# Variants of a minibinder against a SWIM-type domain-containing protein

The target is a SWIM-type domain-containing protein from Agaricomycetes.

Target sequence: MVMVTRSSELFPVLLAVLSSIDSDGVSDDALEQLRSFFPDSLLLAALDLIDQDSVIKYKTPWGRPQYEVLGSTASYSVFPELLSPGPNPLGCYCTCPAFAYSVLLSDSQLMCKHLLATLLAQRLSRCVERPIDQDDFAAVIVRQCS

Starting binder sequence: SLRKNLEILAMLIRKRDGYAAALFEFRPDEDDPNIAFRKQAKKYRKMKAAGELSPEDEAKQEYLFQAYHGYLQSSTNIEDMEDLIAASLQ

The predicted pose of the binder on its target:
Amino acid sequence: MVMVTRSSELFPVLLAVLSSIDSDGVSDDALEQLRSFFPDSLLLAALDLIDQDSVIKYKTPWGRPQYEVLGSTASYSVFPELLSPGPNPLGCYCTCPAFAYSVLLSDSQLMCKHLLATLLAQRLSRCVERPIDQDDFAAVIVRQCS
Amino acid sequence: SLRKNLEILAMLIRKRDGYAAALFEFRPDEDDPNIAFRKQAKKYRKMKAAGELSPEDEAKQEYLFQAYHGYLQSSTNIEDMEDLIAASLQ
């Protein structure tokens, strides 16, 4: 079985499940549908990040918002939508080691917990919104690329 | 300032090109860094499944993924810096 083919066939269904979620919360039906794509431990970890207000949305009137998820020892940049059908079949990206090793390398997961938390937080209106000016944004980019 | 932001953009482009060059070291016949990565990552997955992935191969695999991670990061940052610079010209 080709993981790329399986991922591309499953992604529209996953997007449909995510589209069914709004600020009223994750229904039992939606949660059960998500369990078809993700193990329980990953779902719980993503929901915990949201409950801890760890998904930060930096509002950028000049471009796409930038997302950051706060971890216990580090924070990670999350890109829930690349501007083009991007460099990978998921169309999304996170700077965390789990994305590199579990999503890109081993192809054993569709998403890391940070990316899932971001997608869910967007649907639940649970992102912590913060303004950021151009100088601060440029400084973040320089730091990320070091 | 515009000058500073253009210098940042230039630095990002150099980093992206460096990461792309590292990916092409694995697949010199490719001219798309994403294809180079996917083909080489698939080769390593097959080698691991066959029990043929040596410790030297594991180190190369780590380098491959670090290069691709850097390529994705710098590519995304270039897009965001271009948007920022365009807005600053308005």

All structures and binding changes described here are computational predictions rather than experimental observations.

## Round 1: position 80

If D is changed to N at position 80, the starting design, which serves as the first template, is predicted to remain the better binder. In the binder's third helix, D80 forms a salt bridge with target R64 and rests against target F137. With N80 the model cannot place the binder reliably, so no new contacts can be assigned. Asparagine is close to aspartate in shape but uncharged, which suggests that the charge matters. D80 stays.

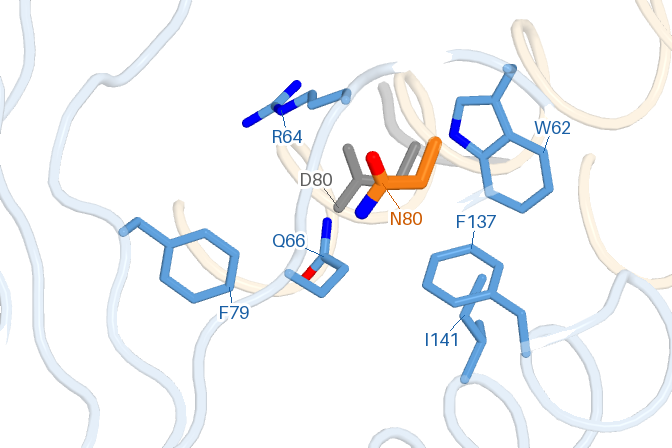
D to N at position 80 near target R64, Q66 and F137, with the old side chain in gray, the new one in orange and target residues in blue. Here and below, any dashes link polar atoms that lie close in one sampled model; only those that persist from model to model count as bonds in the text.

## Round 2: position 76

With T to Q at position 76, predicted affinity is about maintained. Binder T76, in helix 3, lies against target F79. The longer glutamine keeps that contact, reaches target L82 and hydrogen-bonds to target R64, but binder E79 loses its salt bridge to the same arginine. The gain and the loss may offset each other, and the template is unchanged.

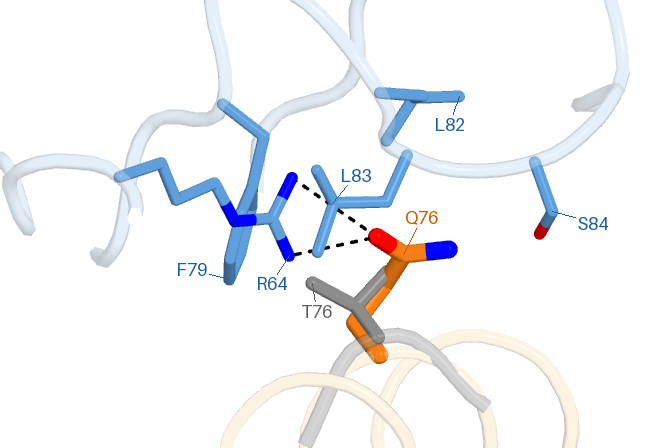
T to Q at position 76, shown with target R64, F79 and L82.

## Round 3: position 73

Set against the template, the modelled affinity for Q to K at position 73 comes out roughly even. Binder Q73, in helix 3, touches and hydrogen-bonds to target Q144. Lysine bonds to the backbone of that residue and also contacts target C145. One long polar side chain appears to stand in for another, and Q73 is retained.

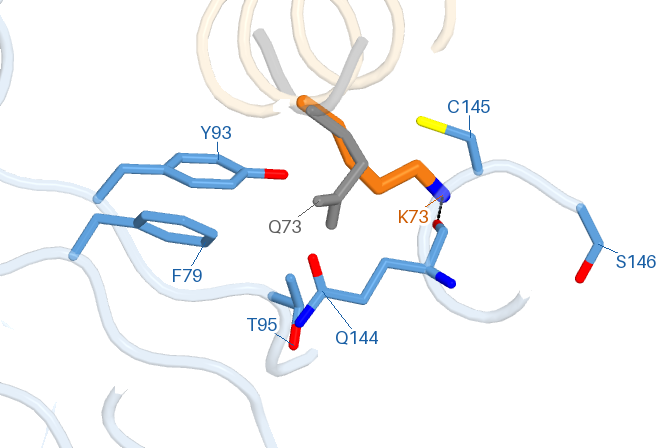
Target Q144 and C145 beside the Q to K mutation at position 73.

## Round 4: position 65

The F to L mutation at position 65 greatly helps predicted binding. From helix 3, binder F65 leans on target L104 and L105, whereas leucine settles against A100, Y101 and L105 of the same target helix. Farther along the binder, T76 gains a backbone hydrogen bond to target R64, and N77 replaces Q73 as the hydrogen-bond partner of target Q144. Binder K15 loses its hydrogen bond and packing with target C145.

A smaller, branched side chain may fit this hydrophobic patch better than a rigid ring, letting helix 3 seat differently along its length. The L65 variant becomes the template.

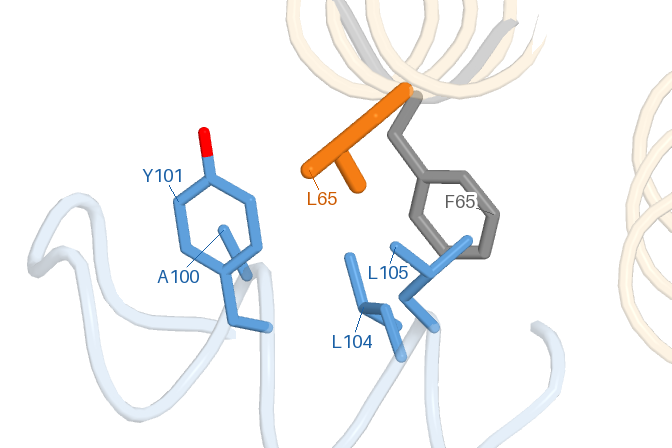
F to L at position 65 among target A100, Y101, L104 and L105.

## Round 5: position 68

The model indicates that Y to I at position 68 weakens the interface. The ring of binder Y68, in helix 3, spans target P87 and L104, while isoleucine only grazes L104. Binder E62 also loses its packing against target Y101, and binder N77 its hydrogen bond to target Q144. Contacts gained by binder K15 and Y44, with target C145 and L105 respectively, do not compensate. The site probably needs the reach of the ring, and Y68 stays.

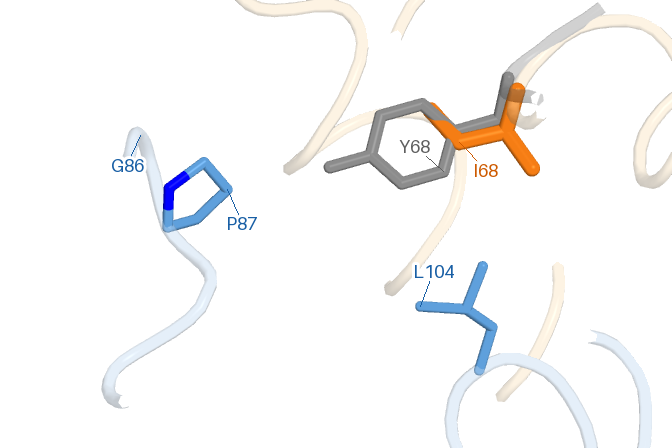
Y to I at position 68, with target G86, P87 and L104.

## Round 6: position 65

Following L to D at position 65, the target is expected to be bound far worse than by the template. Aspartate still meets target A100 and Y101 but no longer L105, while binder K15 regains its contacts with target C145. The likely cost lies in stripping water from a carboxylate to set it on a nonpolar patch. Being smaller than phenylalanine is evidently not enough, and L65 is kept.

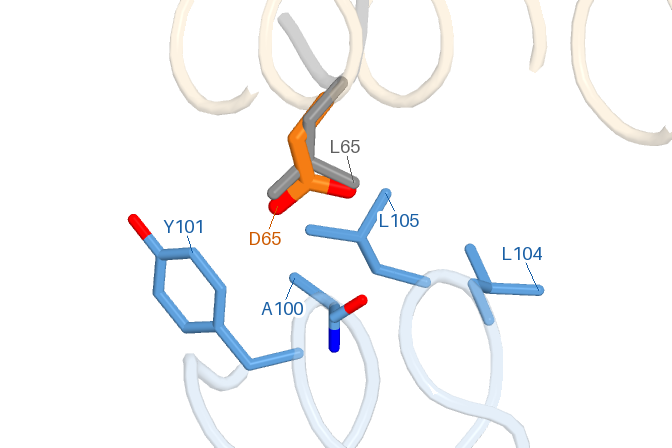
L to D at position 65, facing target A100, Y101, L104 and L105.

## Round 7: position 73

If Q is changed to L at position 73, the variant is predicted to roughly match the template as a binder. Binder Q73 now touches only target Q144, and leucine extends this to target F79, Y93, T95 and C145. Binder K15 also re-engages target C145. At target R64, however, binder T76 exchanges its backbone hydrogen bond for another hydrogen bond, and binder E79 loses its salt bridge. That disturbance may cancel the wider packing, and the mutation is not adopted.

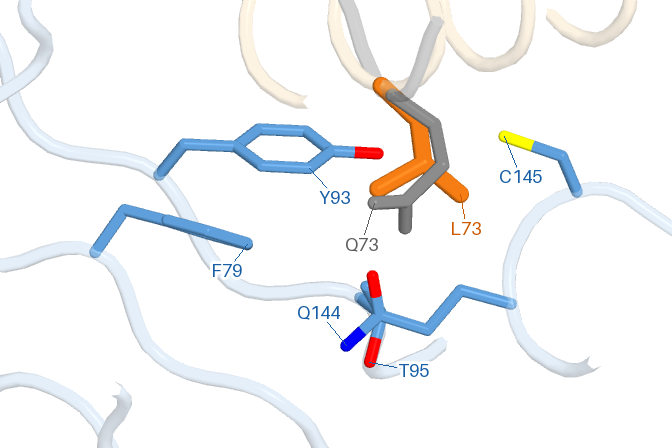
Q to L at position 73, surrounded by target F79, Y93, T95, Q144 and C145.

## Round 8: position 80

With D to I at position 80, computed affinity decreases. In this template, binder D80 pairs with target R64, hydrogen-bonds to target Q66 and touches target F137. Isoleucine gives up the polar interactions and nestles against target F79, F137 and I141. Binder D83 takes up a salt bridge with target R64, while binder T76 loses its backbone bond to it. Extra hydrophobic contact seems a poor substitute for a well-placed carboxylate, and D80 remains.

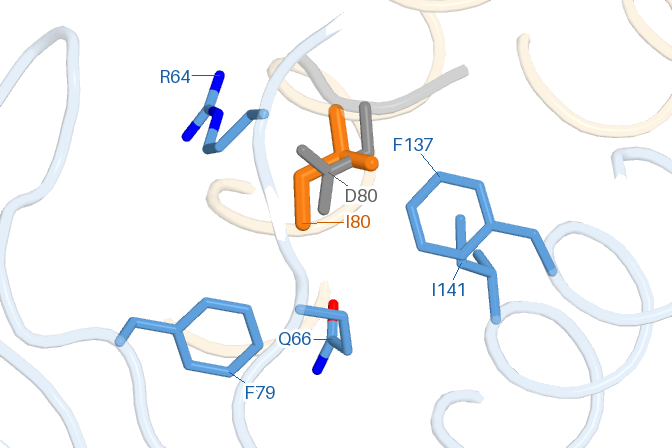
D to I at position 80, shown with target R64, Q66, F79, F137 and I141.

## Round 9: position 84

For L to M at position 84, predicted affinity comes out about level with the template. Near the end of helix 3, binder L84 sits against target W62 and Q134. Methionine preserves both contacts and stretches to target F137. Either nonpolar side chain appears to cover this surface adequately, and the template keeps L84.

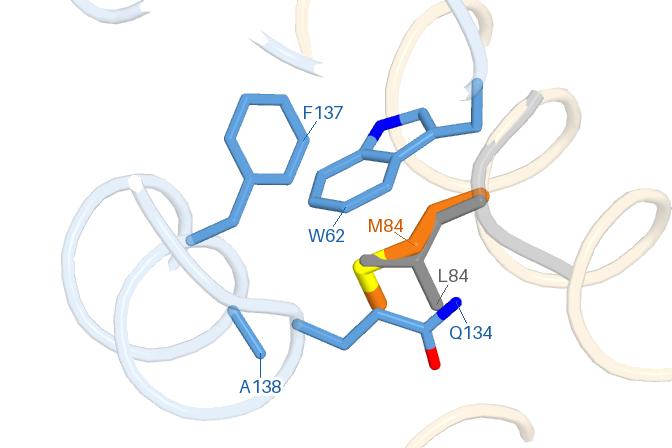
Target W62, Q134 and F137 around the L to M mutation at position 84.

## Round 10: position 76

The T to I mutation at position 76 helps binding in the model. Like threonine, isoleucine contacts target F79 and L82 and makes the backbone hydrogen bond to target R64, but it also reaches target Y93. Binder K15 regains a hydrogen bond to the backbone of target C145. Isoleucine keeps the branched shape of threonine while replacing its hydroxyl with hydrocarbon, which plausibly suits these aromatic neighbours better than threonine or the polar glutamine of round 2. I76 joins L65 in the template.

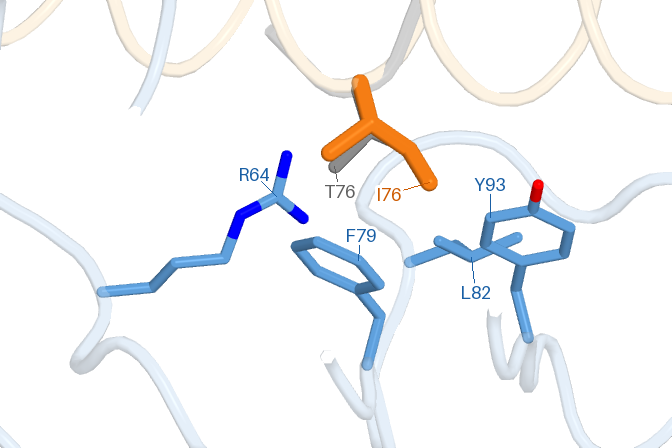
T to I at position 76, with target R64, F79, L82 and Y93.

## Round 11: position 83

According to the model, D to E at position 83 leaves the interface about as strong as before. Binder D83, late in helix 3, touches target G63. The longer glutamate instead hydrogen-bonds to the backbone of target R64. The charge is conserved and one contact with this loop replaces another, which may be why little changes. D83 is retained.

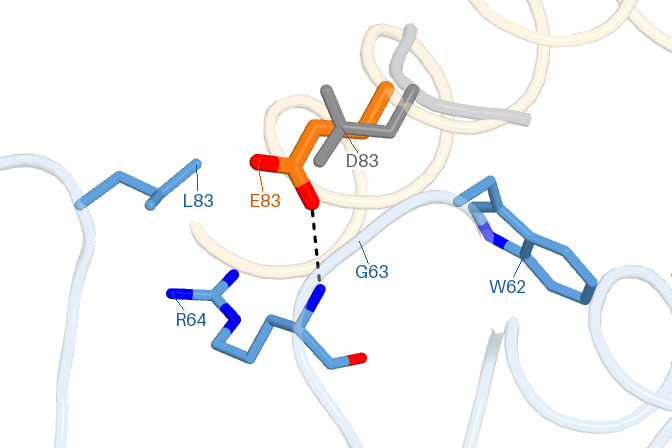
D to E at position 83 beside target W62, G63 and R64.

## Round 12: position 12

Following L to R at position 12, the target is expected to be bound about as well as by the template. Binder L12, in helix 1, makes nonpolar contact with target I141 and C145. Arginine stays against C145 and hydrogen-bonds to the backbone of target I141 and V142. Polar bonds near the end of this target helix apparently make up for the lost packing. The mutation is not carried forward.

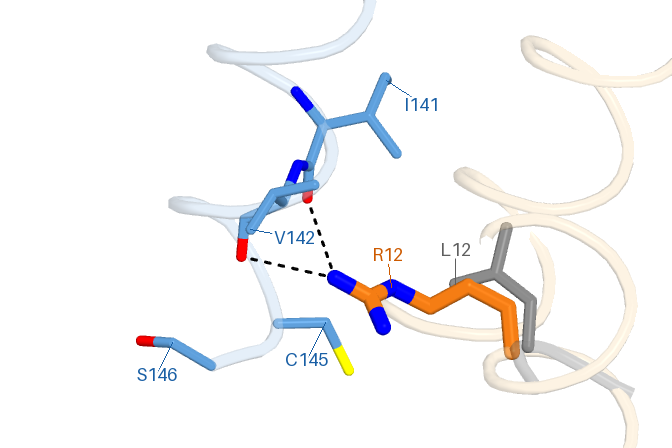
L to R at position 12, shown with target I141, V142 and C145.

## Round 13: position 8

If I is changed to V at position 8, variant and template are predicted to bind about equally. Both side chains reach from helix 1 to target V142. Nearby, target I141 loses contact with binder L12 and gains it with binder D80. The extra carbon of isoleucine seems to contribute little, and the template stays as it is.

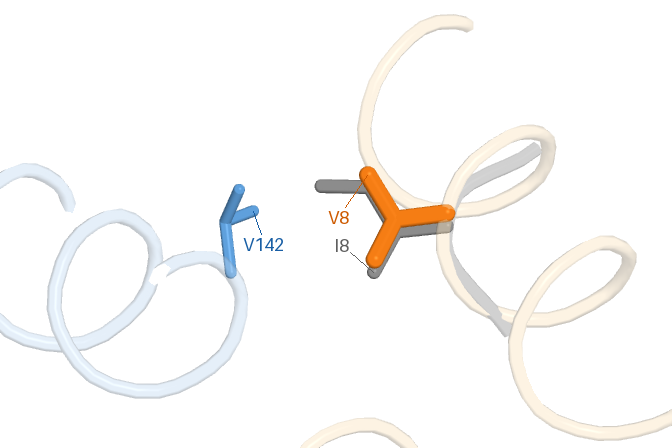
I to V at position 8 next to target V142.

## Round 14: position 45

With R to L at position 45, modelled affinity is essentially maintained. Binder R45, in helix 2, hydrogen-bonds to the backbone of target L105 and lies along target S106 and D107. Leucine keeps only the S106 contact, and binder Y68 parts from target P87. These interactions may be worth little, as is common for those exposed to water. R45 remains in the template.

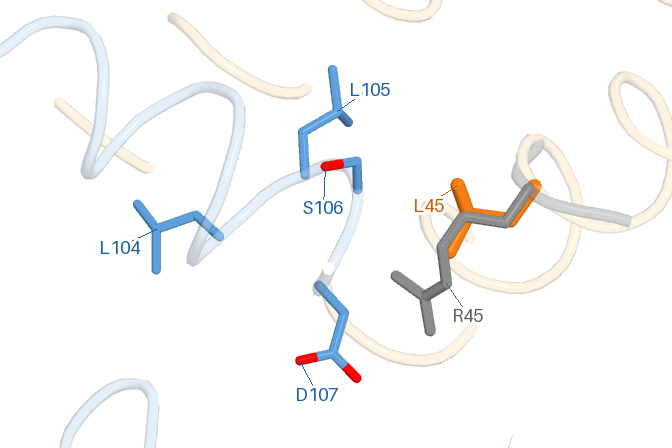
Target L105, S106 and D107 alongside the R to L mutation at position 45.

## Round 15: position 80

Set against the template, the predicted affinity for D to R at position 80 comes out behind. Arginine lies across target F79, F137 and I141 but forfeits the salt bridge to target R64 and the hydrogen bond to target Q66. Binder D83 again pairs with target R64, while binder I76 loses its backbone bond there. Binder Y68 and Q73 also lose touch with target P87 and Q144, respectively.

Repulsion between the arginines may contribute, but the feature shared with rounds 1 and 8 is removal of the negative charge. D80 is kept.

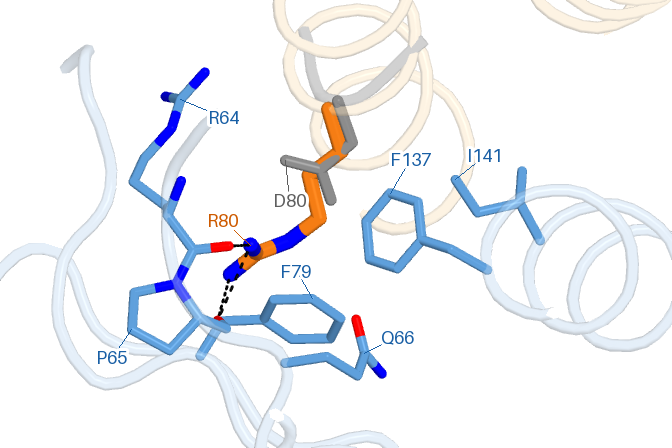
D to R at position 80 among target R64, Q66, F79, F137 and I141.

## Round 16: position 79

The E to D mutation at position 79 is about neutral for predicted binding. Binder E79, in helix 3, forms a salt bridge with target R64 and contacts target L83. The shorter aspartate hardly reaches R64, and binder I76 loses its backbone bond to that residue. This salt bridge therefore appears less important than the one from binder D80. The template retains E79.

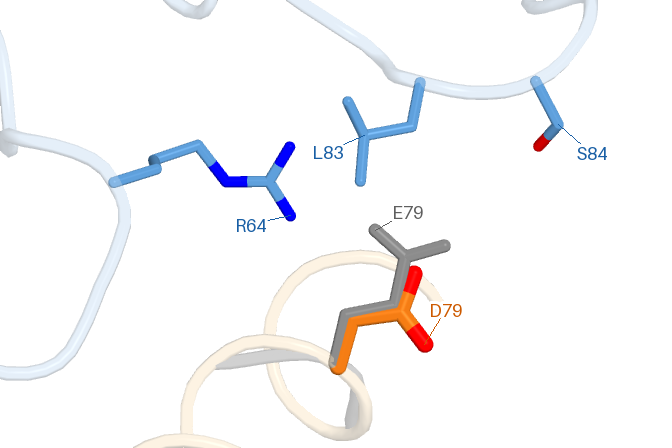
E to D at position 79, with target R64, L83 and S84.

## Round 17: position 37

The model suggests that F to V at position 37 leaves the strength of the interface largely intact. Binder F37 reaches from helix 2 to target L104, whereas valine makes no consistent contact with the target. Other residues of that helix may compensate: binder R38 hydrogen-bonds to the backbone of target G86, and binder A41 and R45 come to rest on target L105. F37 stays.

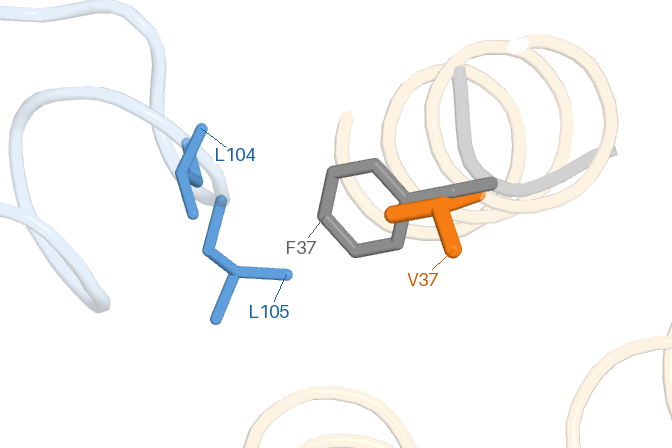
F to V at position 37, shown with target L104 and L105.

## Round 18: position 84

Following L to M at position 84, now in the template carrying I76, the target is predicted to be bound about as well as before. As in round 9, methionine adds target F137 to the contacts that leucine makes with target W62 and Q134. The added reach brings no clear benefit in either background, and L84 is retained.

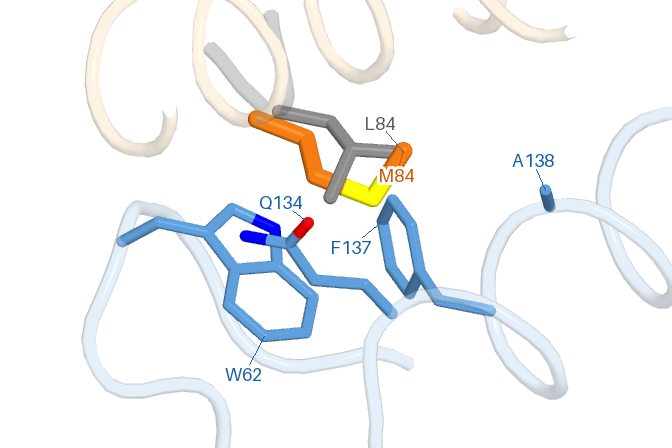
L to M at position 84 near target W62, Q134, F137 and A138.

## Round 19: position 69

If H is changed to R at position 69, the template is predicted to be outperformed as a binder. Binder H69, in helix 3, touches and hydrogen-bonds to target Y93. Arginine leaves that residue, bonds to the backbone of target T95 and runs alongside target A100, while binder L65 gains contact with target L104. The long side chain may anchor its polar tip on the loop while its stem extends the packing around binder L65. R69 is carried forward.

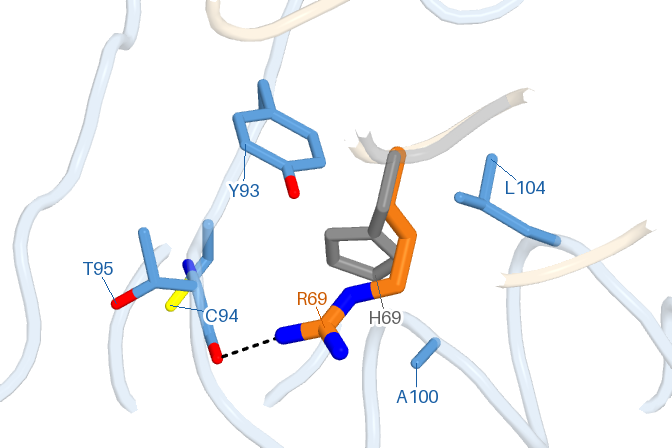
H to R at position 69, with target Y93, T95, A100 and L104.

## The final design and what the predictions favor

The best design of the series combines F to L at position 65, H to R at position 69 and T to I at position 76. It is predicted to bind far better than the starting design, and its interface is modelled with confidence.

Final binder sequence: SLRKNLEILAMLIRKRDGYAAALFEFRPDEDDPNIAFRKQAKKYRKMKAAGELSPEDEAKQEYLLQAYRGYLQSSINIEDMEDLIAASLQ

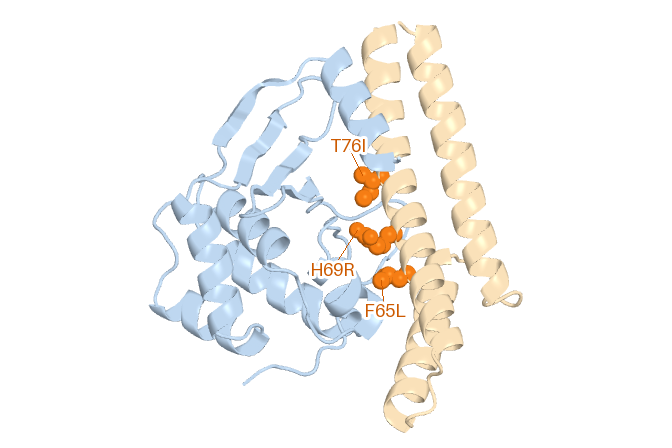
The whole final complex, with the target in pale blue, the binder in pale orange and the side chains that differ from the start as orange spheres.

The predictions favor an interface carried mainly by the binder's third helix. Position 65 is best served by a medium-sized aliphatic residue, leucine, against target A100, Y101, L104 and L105. Position 68 prefers tyrosine to isoleucine beside target L104, and position 69 benefits from a long hydrogen-bond donor, arginine, that reaches the backbone of target T95. Position 76 favors branched, nonpolar isoleucine against target F79 and Y93. Position 80 calls for aspartate, whose carboxylate engages target R64 and Q66.

Binder positions 8, 12, 37, 45, 73, 79, 83 and 84 tolerate the substitutions tried, each made singly, and added contacts at 73 or 84 do not by themselves raise predicted affinity. The changes to avoid, according to the predictions, are a bulky phenylalanine or a charged aspartate at position 65, a shorter side chain such as isoleucine at position 68, and loss of the negative charge at position 80, even in exchange for more hydrophobic contact.